The target was a DUF86 domain-containing protein from Rhizobiaceae. Its binding site was a largely helical surface with an adjoining loop, where hydrophobic side chains lay among charged and polar ones.

Target sequence: MTADRLAGYIAQMNEAALKASDFLSGMGYDAFAADERTQMAVGMTLVLIGDAAARIMQHYPDFPVEHPEIPWNKIKGMRNVVVHDYYELDLPVVFETVQKALPDLVIQLDALRHWRPQGE

The binder was an antibody Fv, starting from: VH: QLQLQESGPGLVKPSETLTLTCTVSGGSVNEVFEFWVWIRQPPGKGLEWIGHIGSVEYPVYNPSLKSRVTVSVDTSKNQFSLKLNSVAATDTALYYCARLIIDFDVAAFDIWGQGTLVTVSS VL: QSALTQPASVSGSPGQSITISCTGTSSDVMNERFISWYQQHPGKAPELMIYKASERPSGVSDRFSGSKSGNTASLTISGLQAEDEADYYCSSKLKSSRLVFGGGTKLTVL

Predicted starting complex, target first:
């Protein structure tokens, strides 16, 4: 697997995390819980983040070992944001993820771009 | 070494409000994917989930108790609390606080307090 | 009217294996990610034994194992010992972050 593909997965995670934050900008939990369009848009960003993490773990298994500051298994789990049997988002968990977990992820991903010479 | 300790009255009169507090030590109540839970167990009976709350201050309640229950967090004291209004004899139980880990891949009560017996009696 | 059904009691002899079942009313309540098992000795708080249907937390004996098939989760205790005599509860997460416990199973070691 090429370094360009790895950089692509990292960019996908970063872009989707920033979109999730943008979608919730200025929105409290009650507004989020009433806005099905935003819920679905945010849900899709989490799927994209989790899918990219899963592909990194599968195709570049040494990279997660080299970067243990990133919680790869928890991020991969974001693919499961929709409970299969009922197609429901867990709104408190989704909102907490975007508000509390994704800002840290963006910082971590930006640090990876900082120490790498190219491939942004 | 996260530890949970329940505190509150052991005896409450019918129709009054039960208030319990859980003190968290060795960790913080304000951690992502960590939720703070009240569970009760009537004498000789099974476990019943009452409600929980996380760092997003939106509580989730057992529908059977929702009209009477409030769960809250005080981050400055590293505590969370239960209020149960209009208690009756059927609210006599051992009350536990617990940590609930929920994310997209797990839901489990991994750390429990010792429990506190609350008796509702005249 | 619990969404999770457990037998009221099971028994076994020392050294044997026993299995405690937890059956959900539908697939909605039996997502393996959210299934957990708890052991409660008399007068003590429950203790987490299994999470994600089959994972053991650190410190839990490998005599305890979990599995799920269809709408039934199972806790298996091998090499049964006297100290395994306790009440056992399954739990799951339902939609809207609601939690439920099974009715509990008393294990007697004969």
């Amino acid at each position: 697997m090429t370094a360009d593909r790895l950089a692509g997965y990292i960019a996908q995670m970063n872009e989707a995390a920033l979109k999730a934050s943008d979608f919730l900008s200025g929105m409290g939990y009650d507004a989020f819980a009433a806005d099905e369009r935003t819920q679905m848009a945010v849900g899709m960003t989490l799927v994209l983040i989790g899918d990219a993490a899963a592909r990194i773990m599968q195709h570049y298994p040494d990279f997660p070992v080299e970067h243990p500051e990133i919680p790869w298994n928890k991020i991969k789990g974001m693919r499961n944001v929709v409970v299969h049997d009922y197609y429901e988002l867990d709104l408190p968990v989704v909102f907490e993820t975007v508000q509390k977990a994704l800002p840290d992820l963006v910082i971590q991903l930006d640090a990876l771009r900082h120490w790498r010479p190219q491939g942004e | 070494q996260l530890q949970l300790q329940e505190s509150g009255p052991g005896l409450v009169k019918p129709s009054e409000t039960l208030t319990l507090t859980c003190t968290v030590s060795g960790g913080s109540v304000n951690e992502v994917f960590e939720f703070w839970v009240w569970i009760r167990q009537p004498p000789g009976k099974g476990l019943e989930w009452i409600g929980h709350i996380g760092s997003v201050e939106y509580p989730v309640y057992n529908p059977s108790l929702k009209s009477r229950v409030t769960v809250s967090v005080d981050t400055s004291k590293n505590q969370f609390s239960l209020k149960l209004n209009s208690v009756a004899a059927t609210d006599t139980a051992l009350y536990y606080c617990a940590r609930l880990i929920i994310d997209f891949d797990v839901a489990a009560f991994d750390i429990w307090g010792q429990g506190t017996l609350v008796t509702v009696s005249s | 009217q619990s969404a999770l059904t457990q037998p009221a009691s099971v028994s076994g002899s020392p050294g044997q294996s026993i299995t405690i079942s937890c059956t959900g009313t539908s697939s909605d309540v039996m997502n393996e990610r959210f299934i957990s098992w708890y052991q409660q000795h008399p007068g003590k708080a429950p203790e987490l034994m299994i999470y994600k249907a089959s994972e053991r937390p650190s410190g839990v004996s490998d005599r305890f194992s979990g599995s799920k098939s269809g709408n039934t989760a199972s806790l298996t205790i091998s090499g049964l010992q006297a100290e395994d005599e306790a009440d056992y509860y399954c739990s799951s997460k339902l939609k809207s972050s609601r939690l439920v416990f099974g009715g509990g199973t008393k294990l007697t070691v004969l």

All structures and binding changes described here came from computational prediction, and none was measured experimentally. Numbering runs sequentially along each chain and follows no antibody scheme. Binder residues always carry VH or VL, and residues without a chain label belong to the target. Each candidate was built on the best design so far, the current lead, and compared with it.

## Candidate 1: VH 32 and VL 95

Two replacements were made together: V to T at position 32 of VH and K to D at position 95 of VL. VH V32, in CDR-H1, had rested against the target's E96 and K100, while VL K95, in CDR-L3, had lain against Y86 and E88.

The pair was predicted to be neutral, so the starting design remained the current lead. VH T32 kept the same neighbours, as might be expected of a side chain shaped like valine. VL D95 only grazed Y86. Elsewhere, VL S96 gained a hydrogen bond to the L89 backbone, while the backbone hydrogen bond between VH S55 and E96 and the bond from VL S97 to D90 disappeared. These shifts may have been minor or may have offset one another.

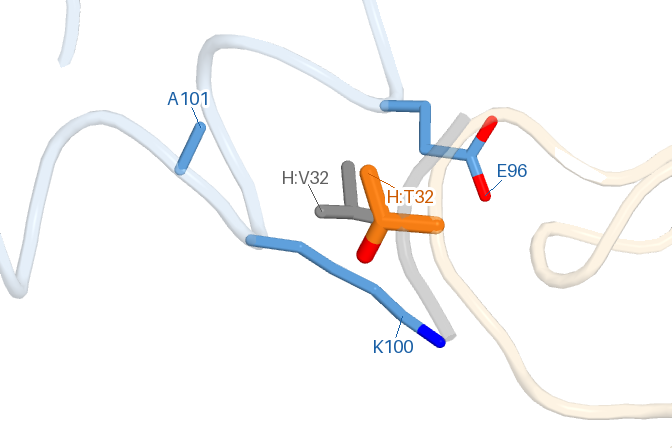
V to T at position 32 of VH, with the old side chain in gray, the new one in orange and target residues E96, K100 and A101 in blue. Dashes in these pictures mark polar contacts in a single prediction; a bond that most other predictions lack is treated as absent in the text.

## Candidate 2: VH 104

The replacement was F to L at position 104 of VH. This CDR-H3 phenylalanine had nestled among G77, M78, N80, V81, V93, V94 and T97.

Predicted binding was reduced, and the phenylalanine stayed. Leucine reached only M78, V81 and V93, and VL K95 also lost its contact with Y86. Hydrophobic character alone was apparently insufficient, probably because the broad aromatic ring filled this pocket more completely than a smaller, branched side chain could.

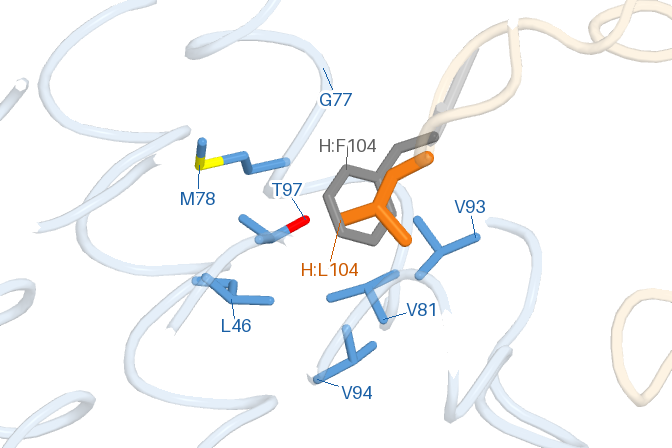
F to L at position 104 of VH, among target residues including M78, V81, V93, V94 and T97.

## Candidate 3: VH 33

This candidate carried F to Y at position 33 of VH, in CDR-H1. The phenylalanine had touched V93, T97 and A101 and formed a backbone hydrogen bond with E96.

The calculation favored the replacement, and it became part of the current lead. Tyrosine kept the contacts with V93 and T97 and the backbone bond with E96, and it added a hydrogen bond to T97. The A101 contact was lost, as was the backbone bond between VH S55 and E96. The likely advantage was that tyrosine preserved an aromatic surface while offering a polar partner to the target's threonine.

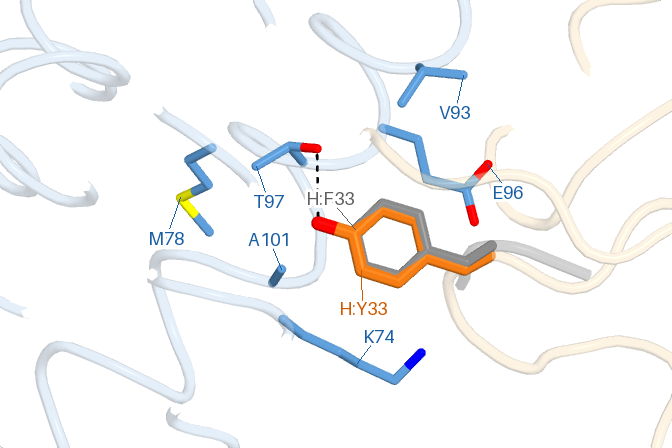
F to Y at position 33 of VH, shown with target residues including V93, E96, T97 and A101.

## Candidate 4: VL 96

In CDR-L3, the replacement was S to N at position 96 of VL. In the current lead, the serine had only brushed L89, D90 and P92.

Predicted binding was unchanged, and the replacement was not kept. Asparagine made similarly faint contacts, now extending to L91. Neither small polar residue engaged the target firmly in this comparison, which probably explained the lack of effect.

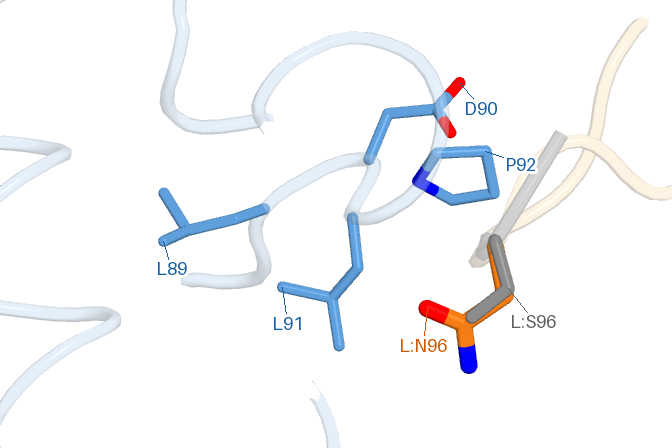
S to N at position 96 of VL, beside target residues L89, D90, L91 and P92.

## Candidate 5: VH 35

Next came F to Y at position 35 of VH, where the CDR-H1 ring had leaned against E96.

This was neutral in silico, leaving the current lead in place. Tyrosine kept the contact and added a hydrogen bond to E96. VH S55 regained its backbone bond with E96 and VL K95 formed a salt bridge with E88, while VH Y33 lost its packing against T97. The extra polar contacts brought no predicted benefit, perhaps because such groups must give up interactions with water to pair with each other.

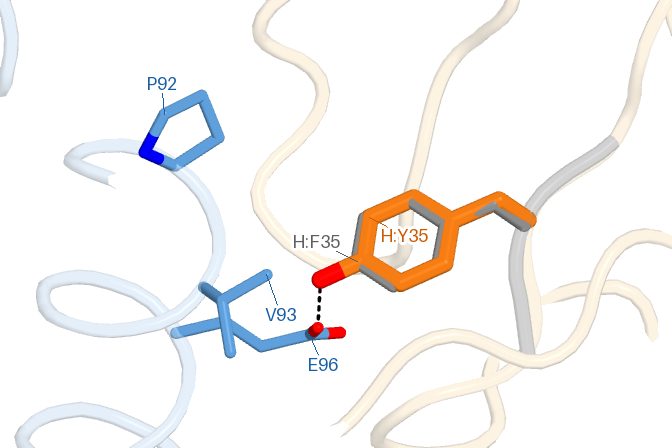
F to Y at position 35 of VH, with target residues P92, V93 and E96.

## Candidate 6: VH 35 and VH 58

This candidate combined F to T at position 35 with Y to I at position 58, both in VH. VH F35 had contacted E96, and VH Y58, in CDR-H2, had rested on the target's Y29.

It outperformed the current lead in silico, and both replacements were carried forward. VH T35 had no persistent contact with the target, whereas VH I58 touched both Y29 and F95. The backbone bond between VH S55 and E96 returned, and VH Y33 no longer packed against T97. Isoleucine may have fitted the aromatic patch better, or removing a bulky ring beside E96 may have let the neighbouring loops settle. Neither replacement was tested alone, so the credit belonged to the pair.

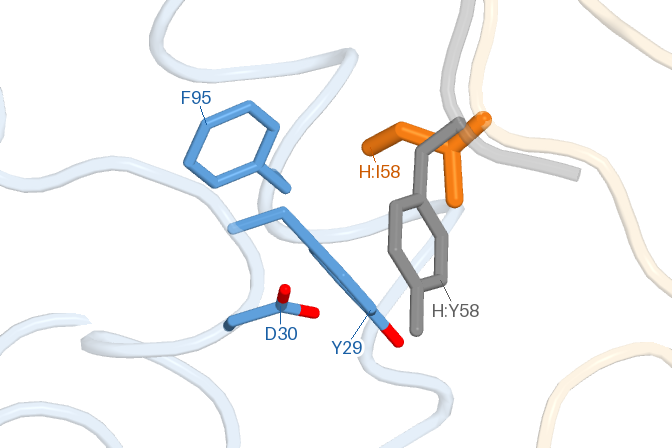
Y to I at position 58 of VH, near target residues Y29, D30 and F95.

## Candidate 7: VH 105

The replacement D to E at position 105 of VH lengthened an acidic CDR-H3 side chain that had been hydrogen bonded to N80.

The calculation showed no clear preference, and aspartate was retained. Glutamate kept the bond to N80 and also touched G77. In the other chain, VL N31 gained a hydrogen bond to D85, VL F34 met V83 and VL K95 met Y86. Either acid seemed able to serve N80, but the contacts did not explain why these additions left the prediction level.

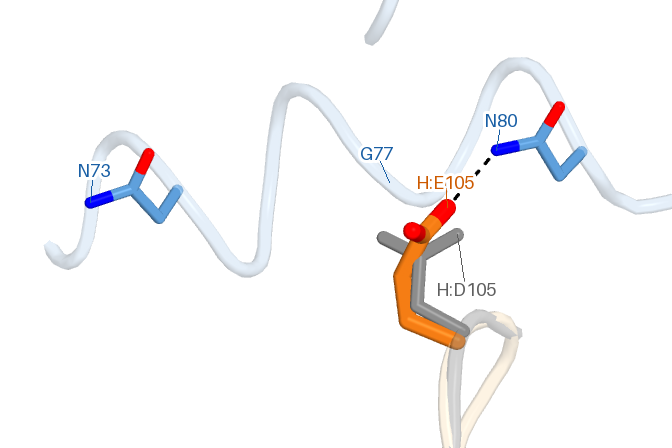
D to E at position 105 of VH, with target residues N73, G77 and N80.

## Candidate 8: VL 30

Here the replacement was M to L at position 30 of VL, a CDR-L1 residue with no lasting target contact.

It was predicted to be neutral and was set aside. Leucine did not engage the target either, so this exchange of similar hydrophobic residues presumably had little bearing on the interface.

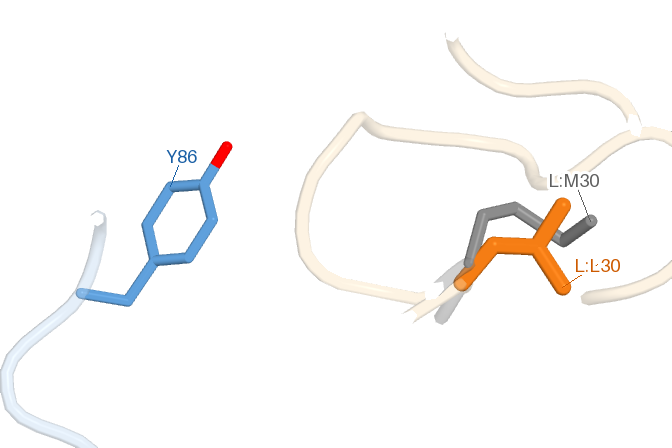
M to L at position 30 of VL, shown with target residue Y86.

## Candidate 9: VL 29

The adjacent residue was changed from V to T at position 29 of VL. The valine had made no consistent contact with the target.

Predicted binding was improved, and this candidate became the current lead. VL T29 lay against D85, while nearby VL N31 gained contact with V83 and a hydrogen bond to D85. VH V60 also met P92, although VL S97 lost a backbone bond with D90. Threonine has a hydroxyl where valine has a methyl group, which plausibly suited the acidic target loop and helped CDR-L1 settle against it. The VL N31 bond was unlikely to be the whole explanation, since it had also appeared in candidate 7.

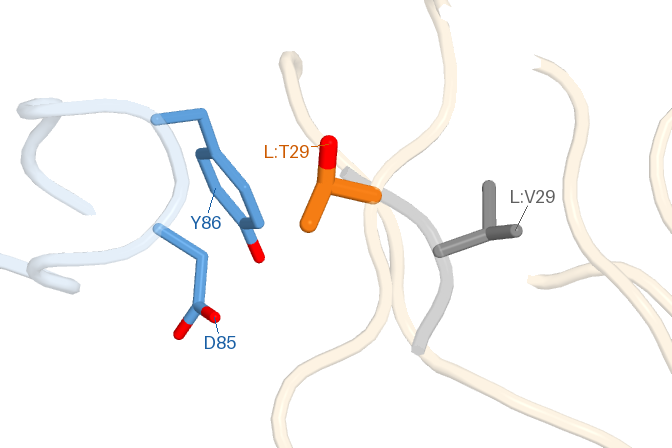
V to T at position 29 of VL, beside target residues D85 and Y86.

## Candidate 10: VL 31

Also in CDR-L1 was N to R at position 31 of VL. The asparagine had sat against V83 and D85 and hydrogen bonded to the latter.

Arginine was disfavored by the calculation and was dropped. It merely skimmed D85 and Y87, with no salt bridge despite its positive charge. VL T29 lost D85 and VH F104 lost G77 and N80, although VL K95 gained contact with E88 and VL S97 recovered its backbone bond with D90. The long side chain probably could not fit where asparagine had, disturbing the interface beyond its own position.

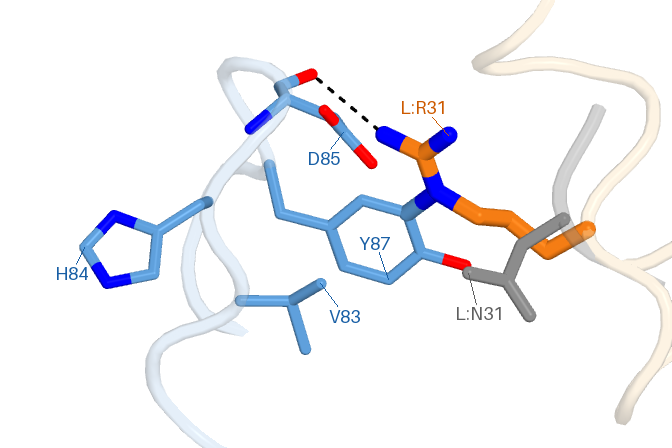
N to R at position 31 of VL, with target residues V83, H84, D85 and Y87.

## Candidate 11: VH 33 and VH 55

Two VH replacements were paired: Y to F at position 33 and S to D at position 55. VH Y33 had touched K74, hydrogen bonded to T97 and made a backbone bond with E96. VH S55, in CDR-H2, had held E96 through both backbone and side-chain hydrogen bonds.

The combination was predicted to be strongly deleterious, and neither replacement was kept. VH F33 retained the backbone bond and contacted T97 and A101, but lost the hydrogen bond to T97 and the K74 contact. VH D55 touched K100, but gave up the serine's bonds and placed a negative charge close to E96. Charge repulsion probably compounded the loss of the tyrosine hydroxyl favored in candidate 3, although the aspartate was never tested alone.

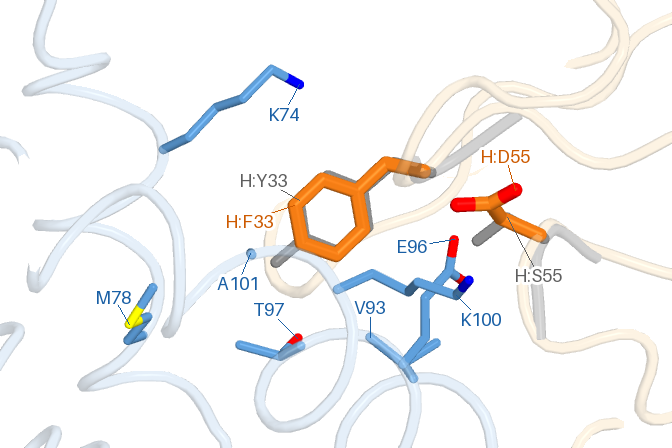
Y to F at position 33 and S to D at position 55 of VH, with target residues including K74, E96, T97 and K100.

## Candidate 12: VH 30

This candidate had N to E at position 30 of VH, where the CDR-H1 asparagine had made only glancing contact with K100.

Predicted binding stayed about the same, and the current lead stood. Glutamate found no stable partner on the target. A nearby lysine did not guarantee a salt bridge, perhaps because both side chains could remain in solvent at the edge of the interface.

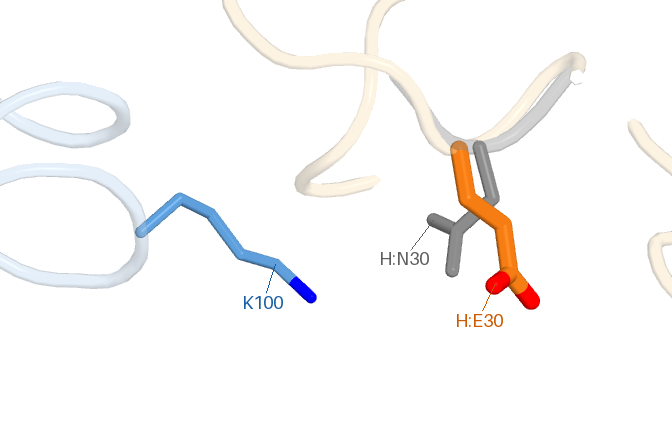
N to E at position 30 of VH, shown with target residue K100.

## Candidate 13: VH 103

In CDR-H3, the replacement was D to Q at position 103 of VH. The aspartate had formed a salt bridge with K74.

The candidate underperformed in silico, so aspartate remained. Glutamine still touched K74 and hydrogen bonded to its backbone, but the salt bridge was gone, along with the contact between VH Y33 and K74. This suggested that a neutral hydrogen bond was a poor substitute for charge pairing here.

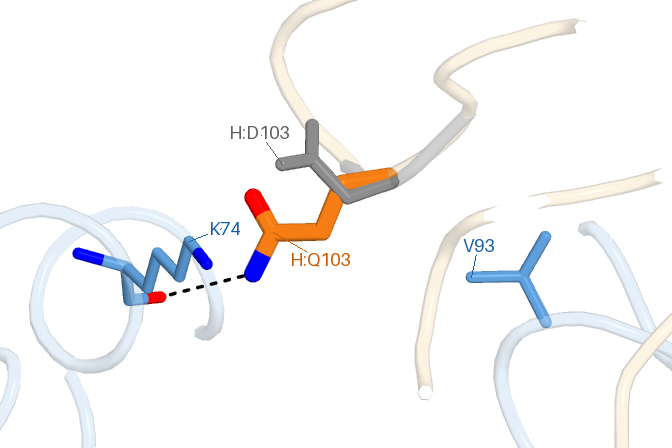
D to Q at position 103 of VH, near target residues K74 and V93.

## Candidate 14: VH 58

The replacement I to V at position 58 of VH shortened the side chain that had lain against Y29 and F95.

The calculation rated the two about equally, and isoleucine was kept. Valine reached both aromatic residues, so the patch seemed to accept either branched hydrophobic side chain.

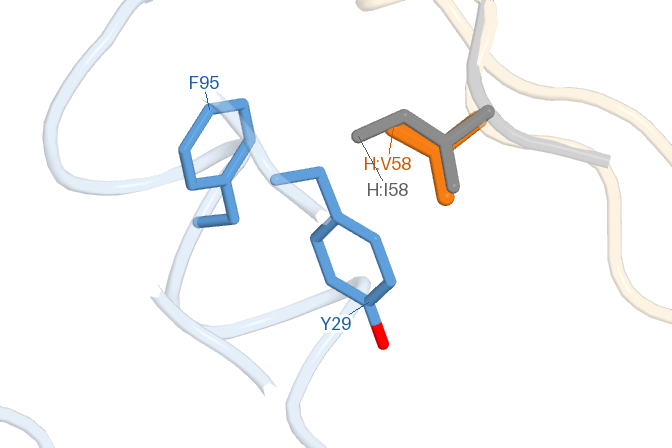
I to V at position 58 of VH, beside target residues Y29 and F95.

## Candidate 15: VL 95

This candidate carried K to S at position 95 of VL. In the current lead, the lysine had rested against Y86.

The replacement was predicted to be neutral and was not adopted. Serine also touched Y86, while VH I58 lost contact with F95 at no evident cost. Together with candidate 1, this suggested that neither the length nor the charge of the lysine was essential.

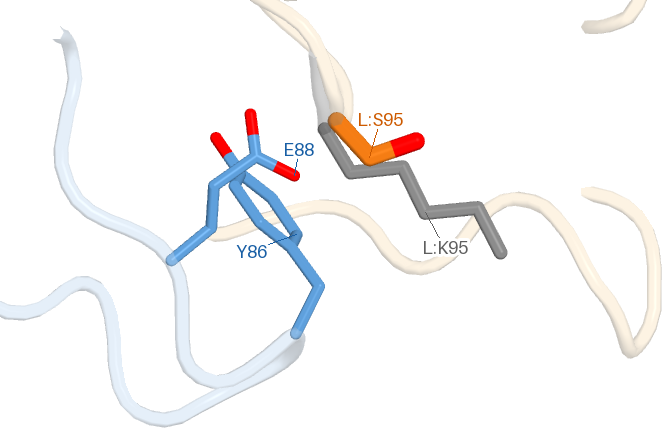
K to S at position 95 of VL, with target residues Y86 and E88.

## What the predictions favored

The best design overall was candidate 9: VH: QLQLQESGPGLVKPSETLTLTCTVSGGSVNEVYETWVWIRQPPGKGLEWIGHIGSVEIPVYNPSLKSRVTVSVDTSKNQFSLKLNSVAATDTALYYCARLIIDFDVAAFDIWGQGTLVTVSS VL: QSALTQPASVSGSPGQSITISCTGTSSDTMNERFISWYQQHPGKAPELMIYKASERPSGVSDRFSGSKSGNTASLTISGLQAEDEADYYCSSKLKSSRLVFGGGTKLTVL

It differed from the start by F to Y at position 33, F to T at position 35 and Y to I at position 58 of VH, plus V to T at position 29 of VL. Its predicted binding was far better than that of the starting design, and its interface was modelled with confidence.

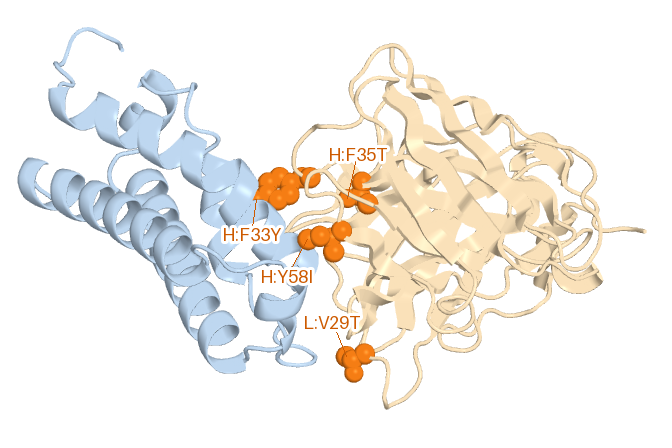
The whole final complex, with the target in pale blue, the binder in pale orange and the side chains that differ from the start as orange spheres.

On the helical surface, the predictions favored a large aromatic residue at VH 104, where phenylalanine filled the pocket lined by L46, M78, V81, V93 and V94. Around it, they favored an acid at VH 103 for K74 and tyrosine at VH 33 for T97. The best design also had a small hydrogen-bonding serine at VH 55 for E96, and either acid served N80 from VH 105. Isoleucine at VH 58, facing Y29 and F95, was favored together with threonine at VH 35, and valine could stand in for that isoleucine.

Along the target loop around V83 and D85, the calculation preferred compact polar residues, with threonine at VL 29 and asparagine at VL 31. VH 30, VH 32, VL 30, VL 95 and VL 96 tolerated the replacements tried but offered no predicted gain. The predictions argued against shrinking VH F104, neutralizing VH D103, putting a long arginine at VL 31 and, most strongly, placing an acid beside E96 while removing the hydroxyl of VH Y33.